Scientist: A tryptophan just ahead of the active-site cysteines stands out at this site on Deinococcus thioredoxin. The target sequence is: MNMHRLNDITFAAGVAEGYTLVDFWAPWCAPCRLIGPVLEELAREYQGRISVAKLNVDESAATALRYRAMSLPTLILFKDGEPVRTTVGAQPKRNLKAMLDSELAQDAD

The starting minibinder, 94 residues long, is: SAEERRAFREFLEELRNSASPEDRELRRELIRMARDPKQRRFAFFVAQYMIRGPSPAKIAEIFREMLKLELSPDEAKVLRLALSHAERKAAAAQ

In silico complex, binder last:
Amino acid sequence: MNMHRLNDITFAAGVAEGYTLVDFWAPWCAPCRLIGPVLEELAREYQGRISVAKLNVDESAATALRYRAMSLPTLILFKDGEPVRTTVGAQPKRNLKAMLDSELAQDAD
Amino acid sequence: SAEERRAFREFLEELRNSASPEDRELRRELIRMARDPKQRRFAFFVAQYMIRGPSPAKIAEIFREMLKLELSPDEAKVLRLALSHAERKAAAAQ
């Protein structure tokens, strides 16, 4: 139900296995508020297949720079610790679902 | 985005109005970075912090932590100049 909170210390373990969708956000980012409810819905709908997490870039600058999450919000889907998809900006739920479903379908091959 | 471009222009104007030689160089470097699609997001990110972000003292703290990371020479130069700017703003707010 609740999204995981990641930081520079917990990030590597948090994305190491399976699929994790990470929301890179900051308190000063007004559009970041718009995607919160969508991500809660996705976390529920993809339970067991994709974990959903968030990372505050003010508190975790090293991770934000490593993955170049410099236009907020940025969503990065990790597969076994590696970034496989990135979206920038608040996206409609259907666009995020299409991205997730496409990646899950490729993995099933 | 339009907001990122607005914040960038606002920060360039702030630097234009500064008497500091470091701020003039920061402005030149930011303009150069913004013209390169690979570096543009970094330039906008710095400007967003300066215009929309937390207090100058907190920004200085964040930028000091970023300077400990592996950065390109251009990124490191811009962050050092931006850190100096944030530190001066923090001192002026005392």

Colleague: That is the target's Trp28. The site also takes in its Val57 and Asp58, a helix bearing Ala61 and Leu65, and a loop from Arg68 to Ser71. All structures and binding changes here are computed, and none has been checked by measurement.

Scientist: The start is our first incumbent, the design to beat. Its Tyr49, in helix 3, lies against the target's Trp28 and Asp58 and hydrogen-bonds to the latter. Does Tyr49→Glu leave binding unchanged?

Colleague: No, predicted binding falls sharply, and no reliable pose emerges. Losing the ring and putting a negative charge beside that aspartate probably both hurt.

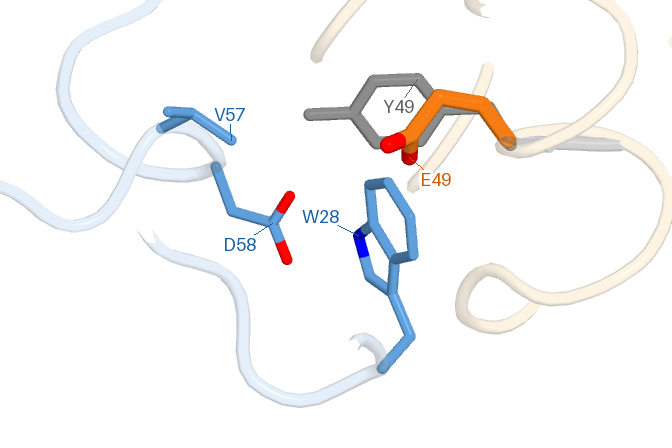
Tyr49→Glu laid onto the earlier pose near Trp28, Val57 and Asp58, with the old side chain gray, the new one orange and target residues blue. Only one of the repeated predictions is pictured each time, with dashes for its possible hydrogen bonds; the discussion ignores those that don't recur across predictions.

Scientist: The binder's Gln48, next door, rests on the target's Trp28. With Gln48→Arg, does binding drop?

Colleague: Yes, it is predicted to drop. Arginine keeps that contact and adds a salt bridge to the target's Asp58, so the contacts don't explain the loss.

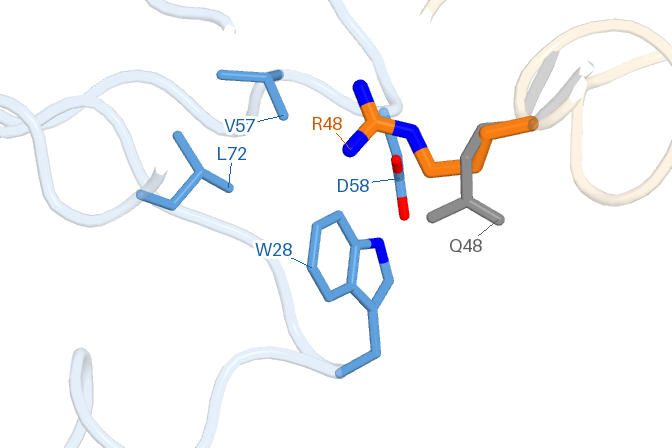
Gln48→Arg near the target's Trp28, Val57, Asp58 and Leu72, with the old binder laid onto the new pose.

Scientist: Arg41, also in binder helix 3, hydrogen-bonds to the backbone of the target's Arg68. Is Arg41→Phe neutral?

Colleague: No, it is computed to be detrimental. The ring only grazes the target's Met70 and Ser71, and cannot hydrogen-bond, which may matter beside this loop.

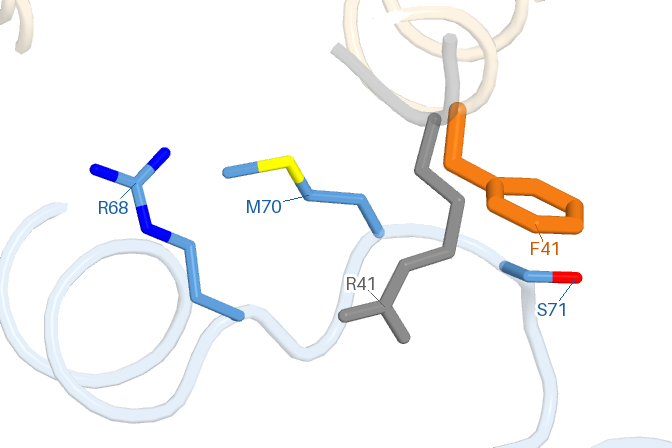
Arg41→Phe beside the target's Arg68, Met70 and Ser71.

Scientist: In binder helix 1, Glu4 hydrogen-bonds to the target's Ser71. Does the Glu4→Tyr variant bind more tightly or more loosely?

Colleague: More loosely, by prediction. Tyrosine leans on Ser71 and bonds to the target's Leu72 backbone, but the binder's Tyr49 stops packing against the target's Asp58. The larger residue may disturb the fit elsewhere.

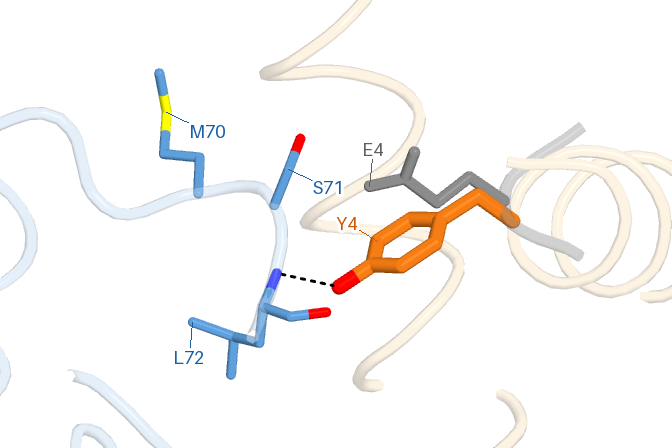
Glu4→Tyr beside the target's Met70, Ser71 and Leu72.

Scientist: Pro54, in the binder loop after helix 3, just brushes the target's Trp28 and Asp58. Does Pro54→Leu make a stronger partner?

Colleague: No, a weaker one in the model. Leucine makes no lasting contact. The binder's Phe45 gains the target's Leu65, and its Tyr49 trades Trp28 and the Asp58 hydrogen bond for Ala61 and the Val57 backbone. The binder's Glu4 also loses its bond. Proline's rigidity may help position helix 3.

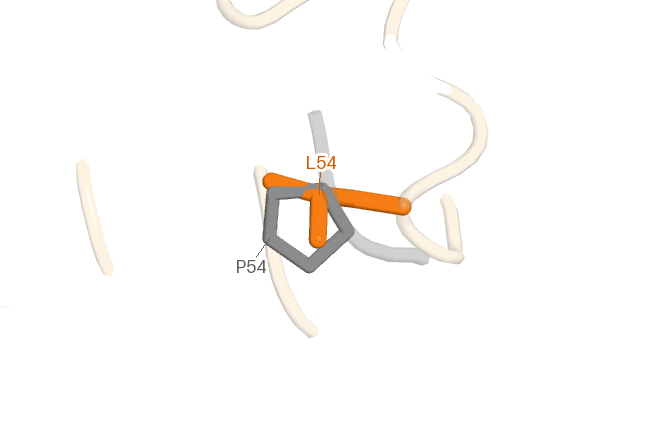
Pro54→Leu, with the old binder laid onto the new pose and no target residue close enough to draw.

Scientist: And the impact of Pro54→Ala, at that same lightly touching position?

Colleague: Strongly negative, the prediction says. Alanine has no steady contact either. The binder's Arg52 reaches the target's Trp28, but Tyr49 again gives up that ring and its Asp58 bond, moving to Val57. Since a small replacement also suffers, crowding is an unlikely explanation.

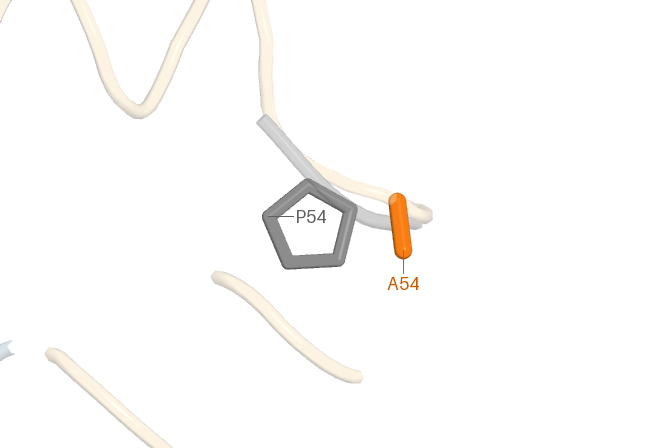
Pro54→Ala, with the old binder laid onto the new pose and no target residue within drawing range.

Scientist: Gly53, in the same binder loop, skims the target's Trp28. Does Gly53→Asn leave binding as it is?

Colleague: No, computed binding goes down. Asparagine finds no stable contact. The binder's Phe45 and Tyr49 shift toward the target's helix, Tyr49 leaves Trp28, and the hydrogen bonds from Tyr49 and Glu4 disappear. The turn may depend on glycine's backbone freedom.

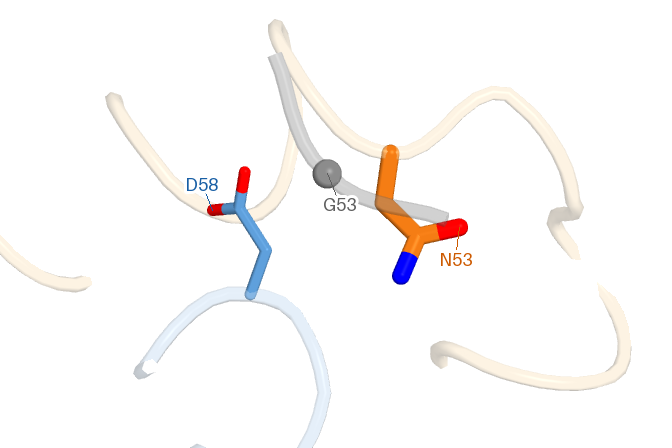
Gly53→Asn near the target's Asp58, with the old binder laid onto the new pose.

Scientist: Tyr49→Phe removes just the hydroxyl from the binder ring that meets the target's Trp28 and Asp58. Does binding fall?

Colleague: Yes, it falls in the model. The ring moves to the target's Val57 and Ala61, while the binder's Arg52 picks up Trp28. The hydroxyl seems to anchor the ring by Asp58.

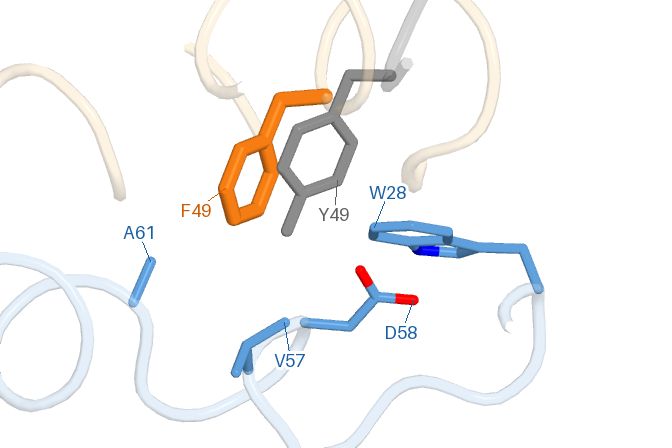
Tyr49→Phe among the target's Trp28, Val57, Asp58 and Ala61.

Scientist: Back to the binder's Pro54, at the fringe of the target's Trp28 and Asp58. Is Pro54→Ile a neutral substitution?

Colleague: No, it is predicted to be harmful. Isoleucine holds no target contact, and the interface rearranges as it does with leucine. That again suggests proline's value lies in shaping the loop.

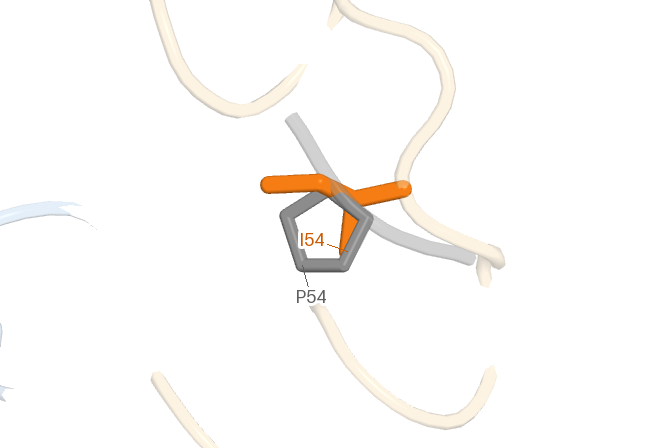
Pro54→Ile, with the old binder laid onto the new pose and no target residue near enough to show.

Scientist: Phe45, in binder helix 3, presses against the target's Met70. Is Phe45→Val tighter or looser?

Colleague: Much looser, by prediction, with no dependable pose. Aromatic rings pair well with methionine, and valine is probably too short to reach it.

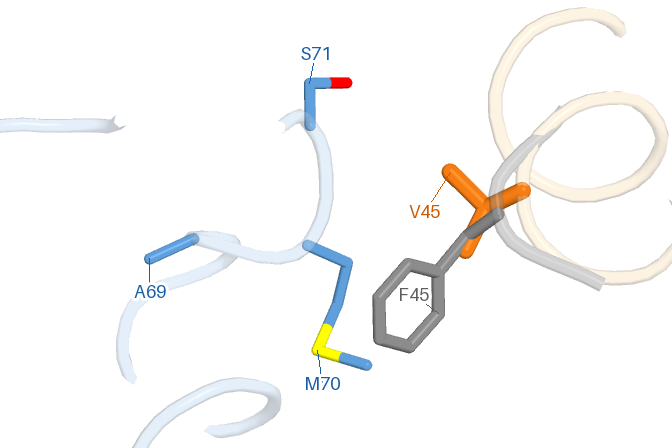
Phe45→Val near the target's Ala69, Met70 and Ser71.

Scientist: Arg41→Glu reverses the charge of the binder residue bonded to the target's Arg68 backbone. Does that give a stronger partner?

Colleague: Yes, a stronger one is predicted, and it becomes the incumbent. Glutamate settles against the target's Ser71, and the binder's Arg52 gains Trp28. A shorter polar side chain may fit this loop better.

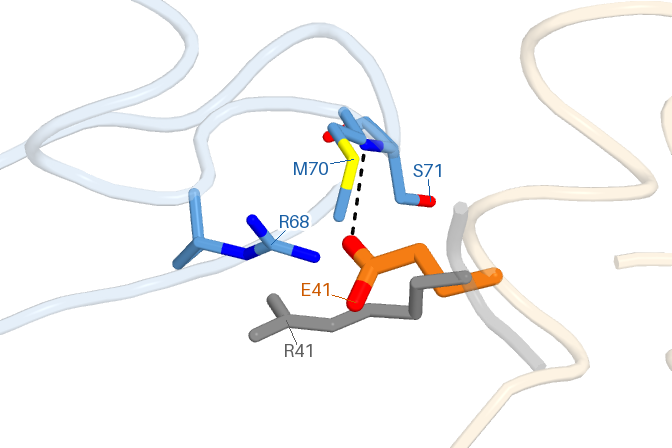
Arg41→Glu beside the target's Arg68, Met70 and Ser71.

Scientist: With Glu41 carried forward, how would you describe Tyr49→Phe, again at the binder's contact with the target's Trp28 and Asp58?

Colleague: Very negative in the model. The ring again moves to the target's Val57 and Ala61. The binder's Glu41 gains a hydrogen bond to Ser71, which apparently cannot make up for the missing hydroxyl.

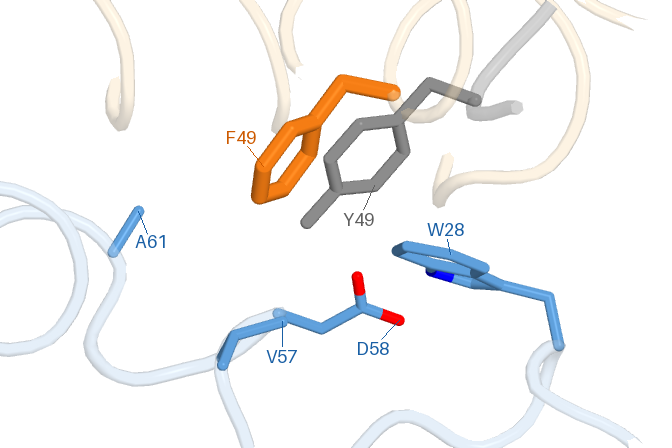
Tyr49→Phe in the Glu41 binder, among the target's Trp28, Val57, Asp58 and Ala61.

Scientist: On this incumbent, does Gln48→Arg, at the residue lying on the target's Trp28, leave binding unchanged?

Colleague: No, predicted binding goes far down. Arginine keeps Trp28 and bonds to the target's Met70 backbone, and the binder's Glu41 bonds to Ser71. However, the binder's Tyr49 stops packing against Asp58, and its Arg52 loses Trp28. The longer side chain may unsettle its neighbors.

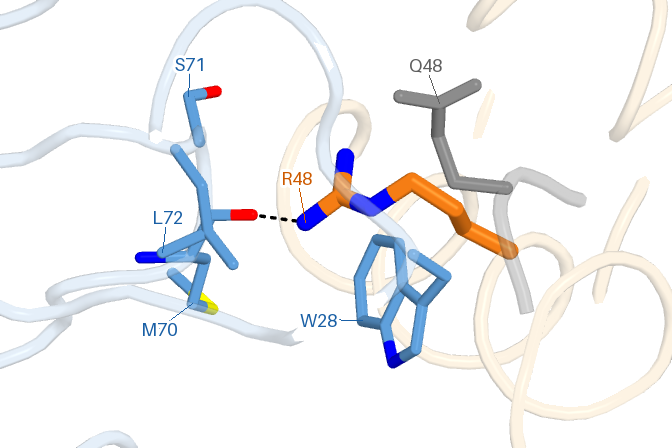
Gln48→Arg in the Glu41 binder, near the target's Trp28, Met70, Ser71 and Leu72.

Scientist: Leu71, in the binder loop after helix 4, grazes the target's Leu65. Does binding drop with Leu71→Val?

Colleague: No, it is expected to hold about steady, and the incumbent stays. Valine makes the same faint contact, so this peripheral position probably contributes little.

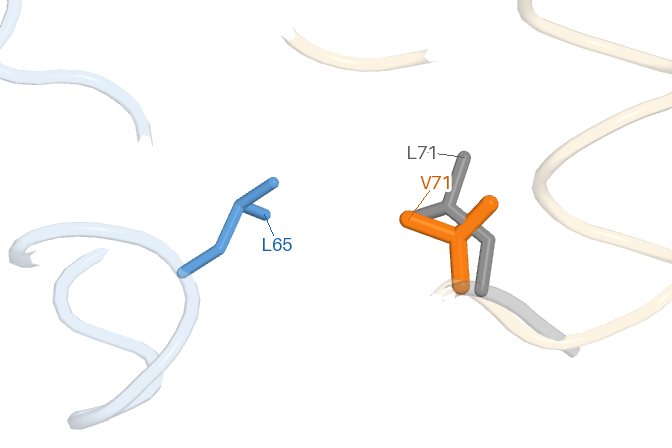
Leu71→Val near the target's Leu65.

Scientist: Ile62, in binder helix 4, sits against the target's Asp58. Is Ile62→Val neutral?

Colleague: No, it is computed to be highly detrimental. Valine only skims the target's Asp58 and Ala61. It may give up packing while still leaving a nonpolar group beside a charge.

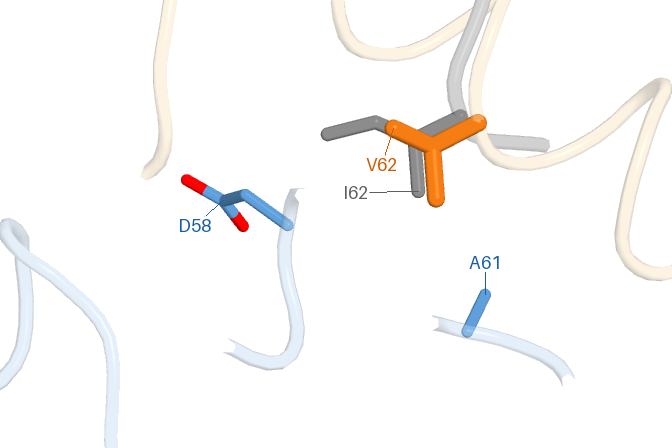
Ile62→Val near the target's Asp58 and Ala61.

Scientist: The binder's Glu41 rests against the target's Ser71. Does Glu41→Gln tighten or loosen binding?

Colleague: Neither; it is predicted to bind about as well, so glutamate stays. Glutamine lightly touches the target's Met70 and Ser71. Size and polarity seem to matter more here than negative charge.

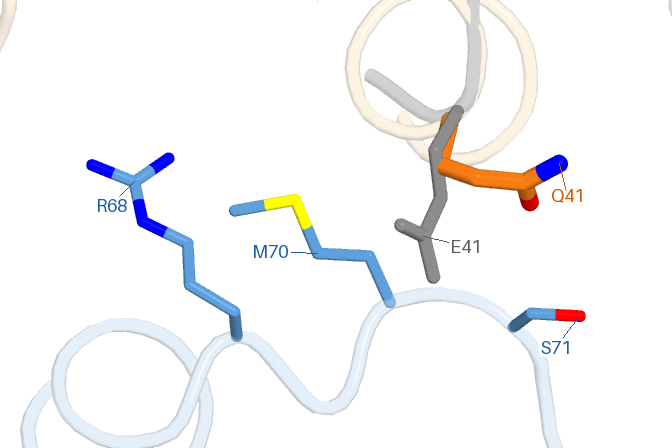
Glu41→Gln beside the target's Arg68, Met70 and Ser71.

Scientist: Does Phe45→Asn, replacing the binder ring on the target's Met70, offer a stronger partner?

Colleague: No, a far weaker one by prediction, with no trustworthy pose. Small side chains, polar or nonpolar, seem unable to stand in for this ring.

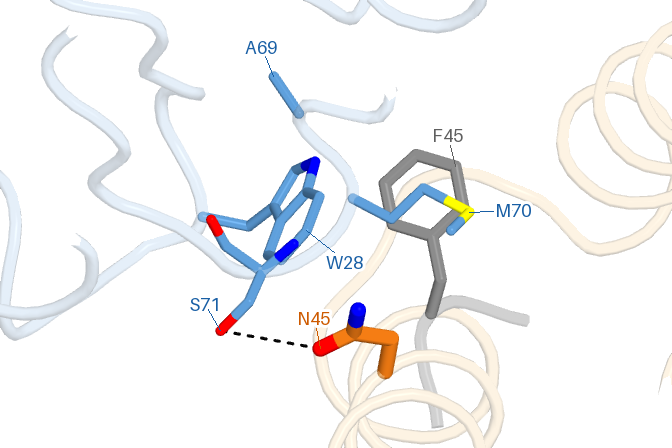
Phe45→Asn near the target's Trp28, Ala69, Met70 and Ser71.

Scientist: What is the impact of Ile62→Ser, at the binder position lying against the target's Asp58?

Colleague: Strongly positive in the model, making this the incumbent. Serine itself only brushes the target's Asp58 and Ala61, but the interface shifts. The binder's Glu41 bonds to Ser71, its Phe42 gains Leu65 and its Phe45 gains Val57. Its Tyr49 loses Trp28 and its earlier Asp58 bond, and its Leu69 loses Ala62. Valine makes the same light contacts, so perhaps being both small and polar lets serine sit by the aspartate while the binder reseats.

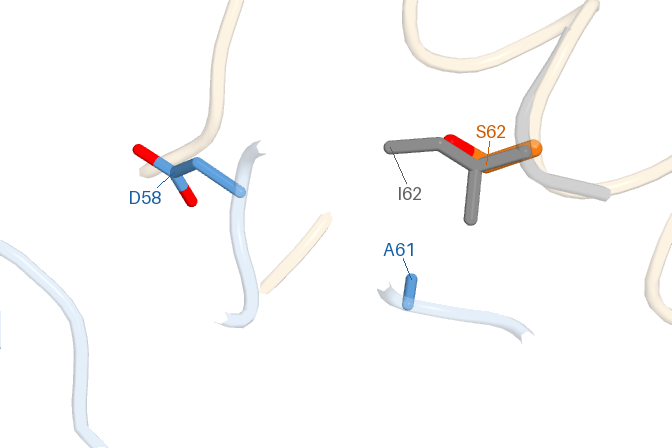
Ile62→Ser near the target's Asp58 and Ala61, with the old binder laid onto the new pose.

Scientist: Which design is best overall?

Colleague: Arg41→Glu/Ile62→Ser, predicted to bind far better than the start, with a confidently modelled interface. Its sequence is: SAEERRAFREFLEELRNSASPEDRELRRELIRMARDPKQREFAFFVAQYMIRGPSPAKIAESFREMLKLELSPDEAKVLRLALSHAERKAAAAQ

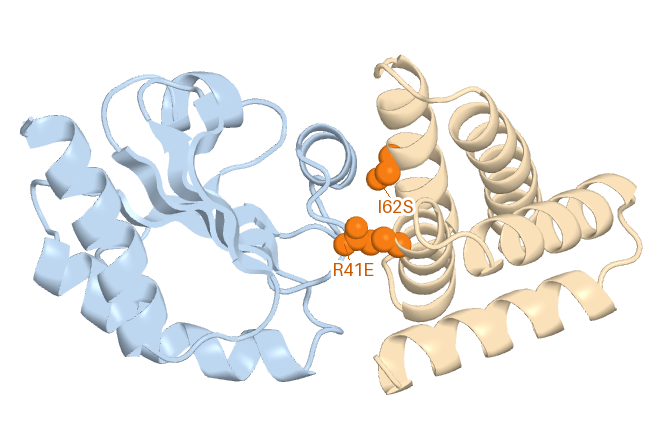
The whole final complex, with the target pale blue, the binder pale orange and the side chains that differ from the start as orange spheres.

Scientist: So what does this target want from a binder?

Colleague: The predictions favor an interface carried by binder helix 3. Phe42 and Phe45 cover the target's Met70, reaching Leu65 and Val57 respectively. Tyr49 lies against the target's Asp58 and Ala61, now bonding to the Asp58 backbone, while Gln48 and Arg52 meet Trp28. Position 41 suits a medium-sized polar residue facing the target's Ser71, and position 62 does best with serine. The binder's Met66 and Leu69 cover the target's helix, and its Glu75 pairs with Arg68, though no variant tests those.

The predictions disfavor shrinking the binder's Phe45, replacing Tyr49 even with phenylalanine, or altering the Gly53–Pro54 turn. They also count against tyrosine at 4, phenylalanine at 41, valine at 62 and arginine at 48, even when that arginine adds a salt bridge.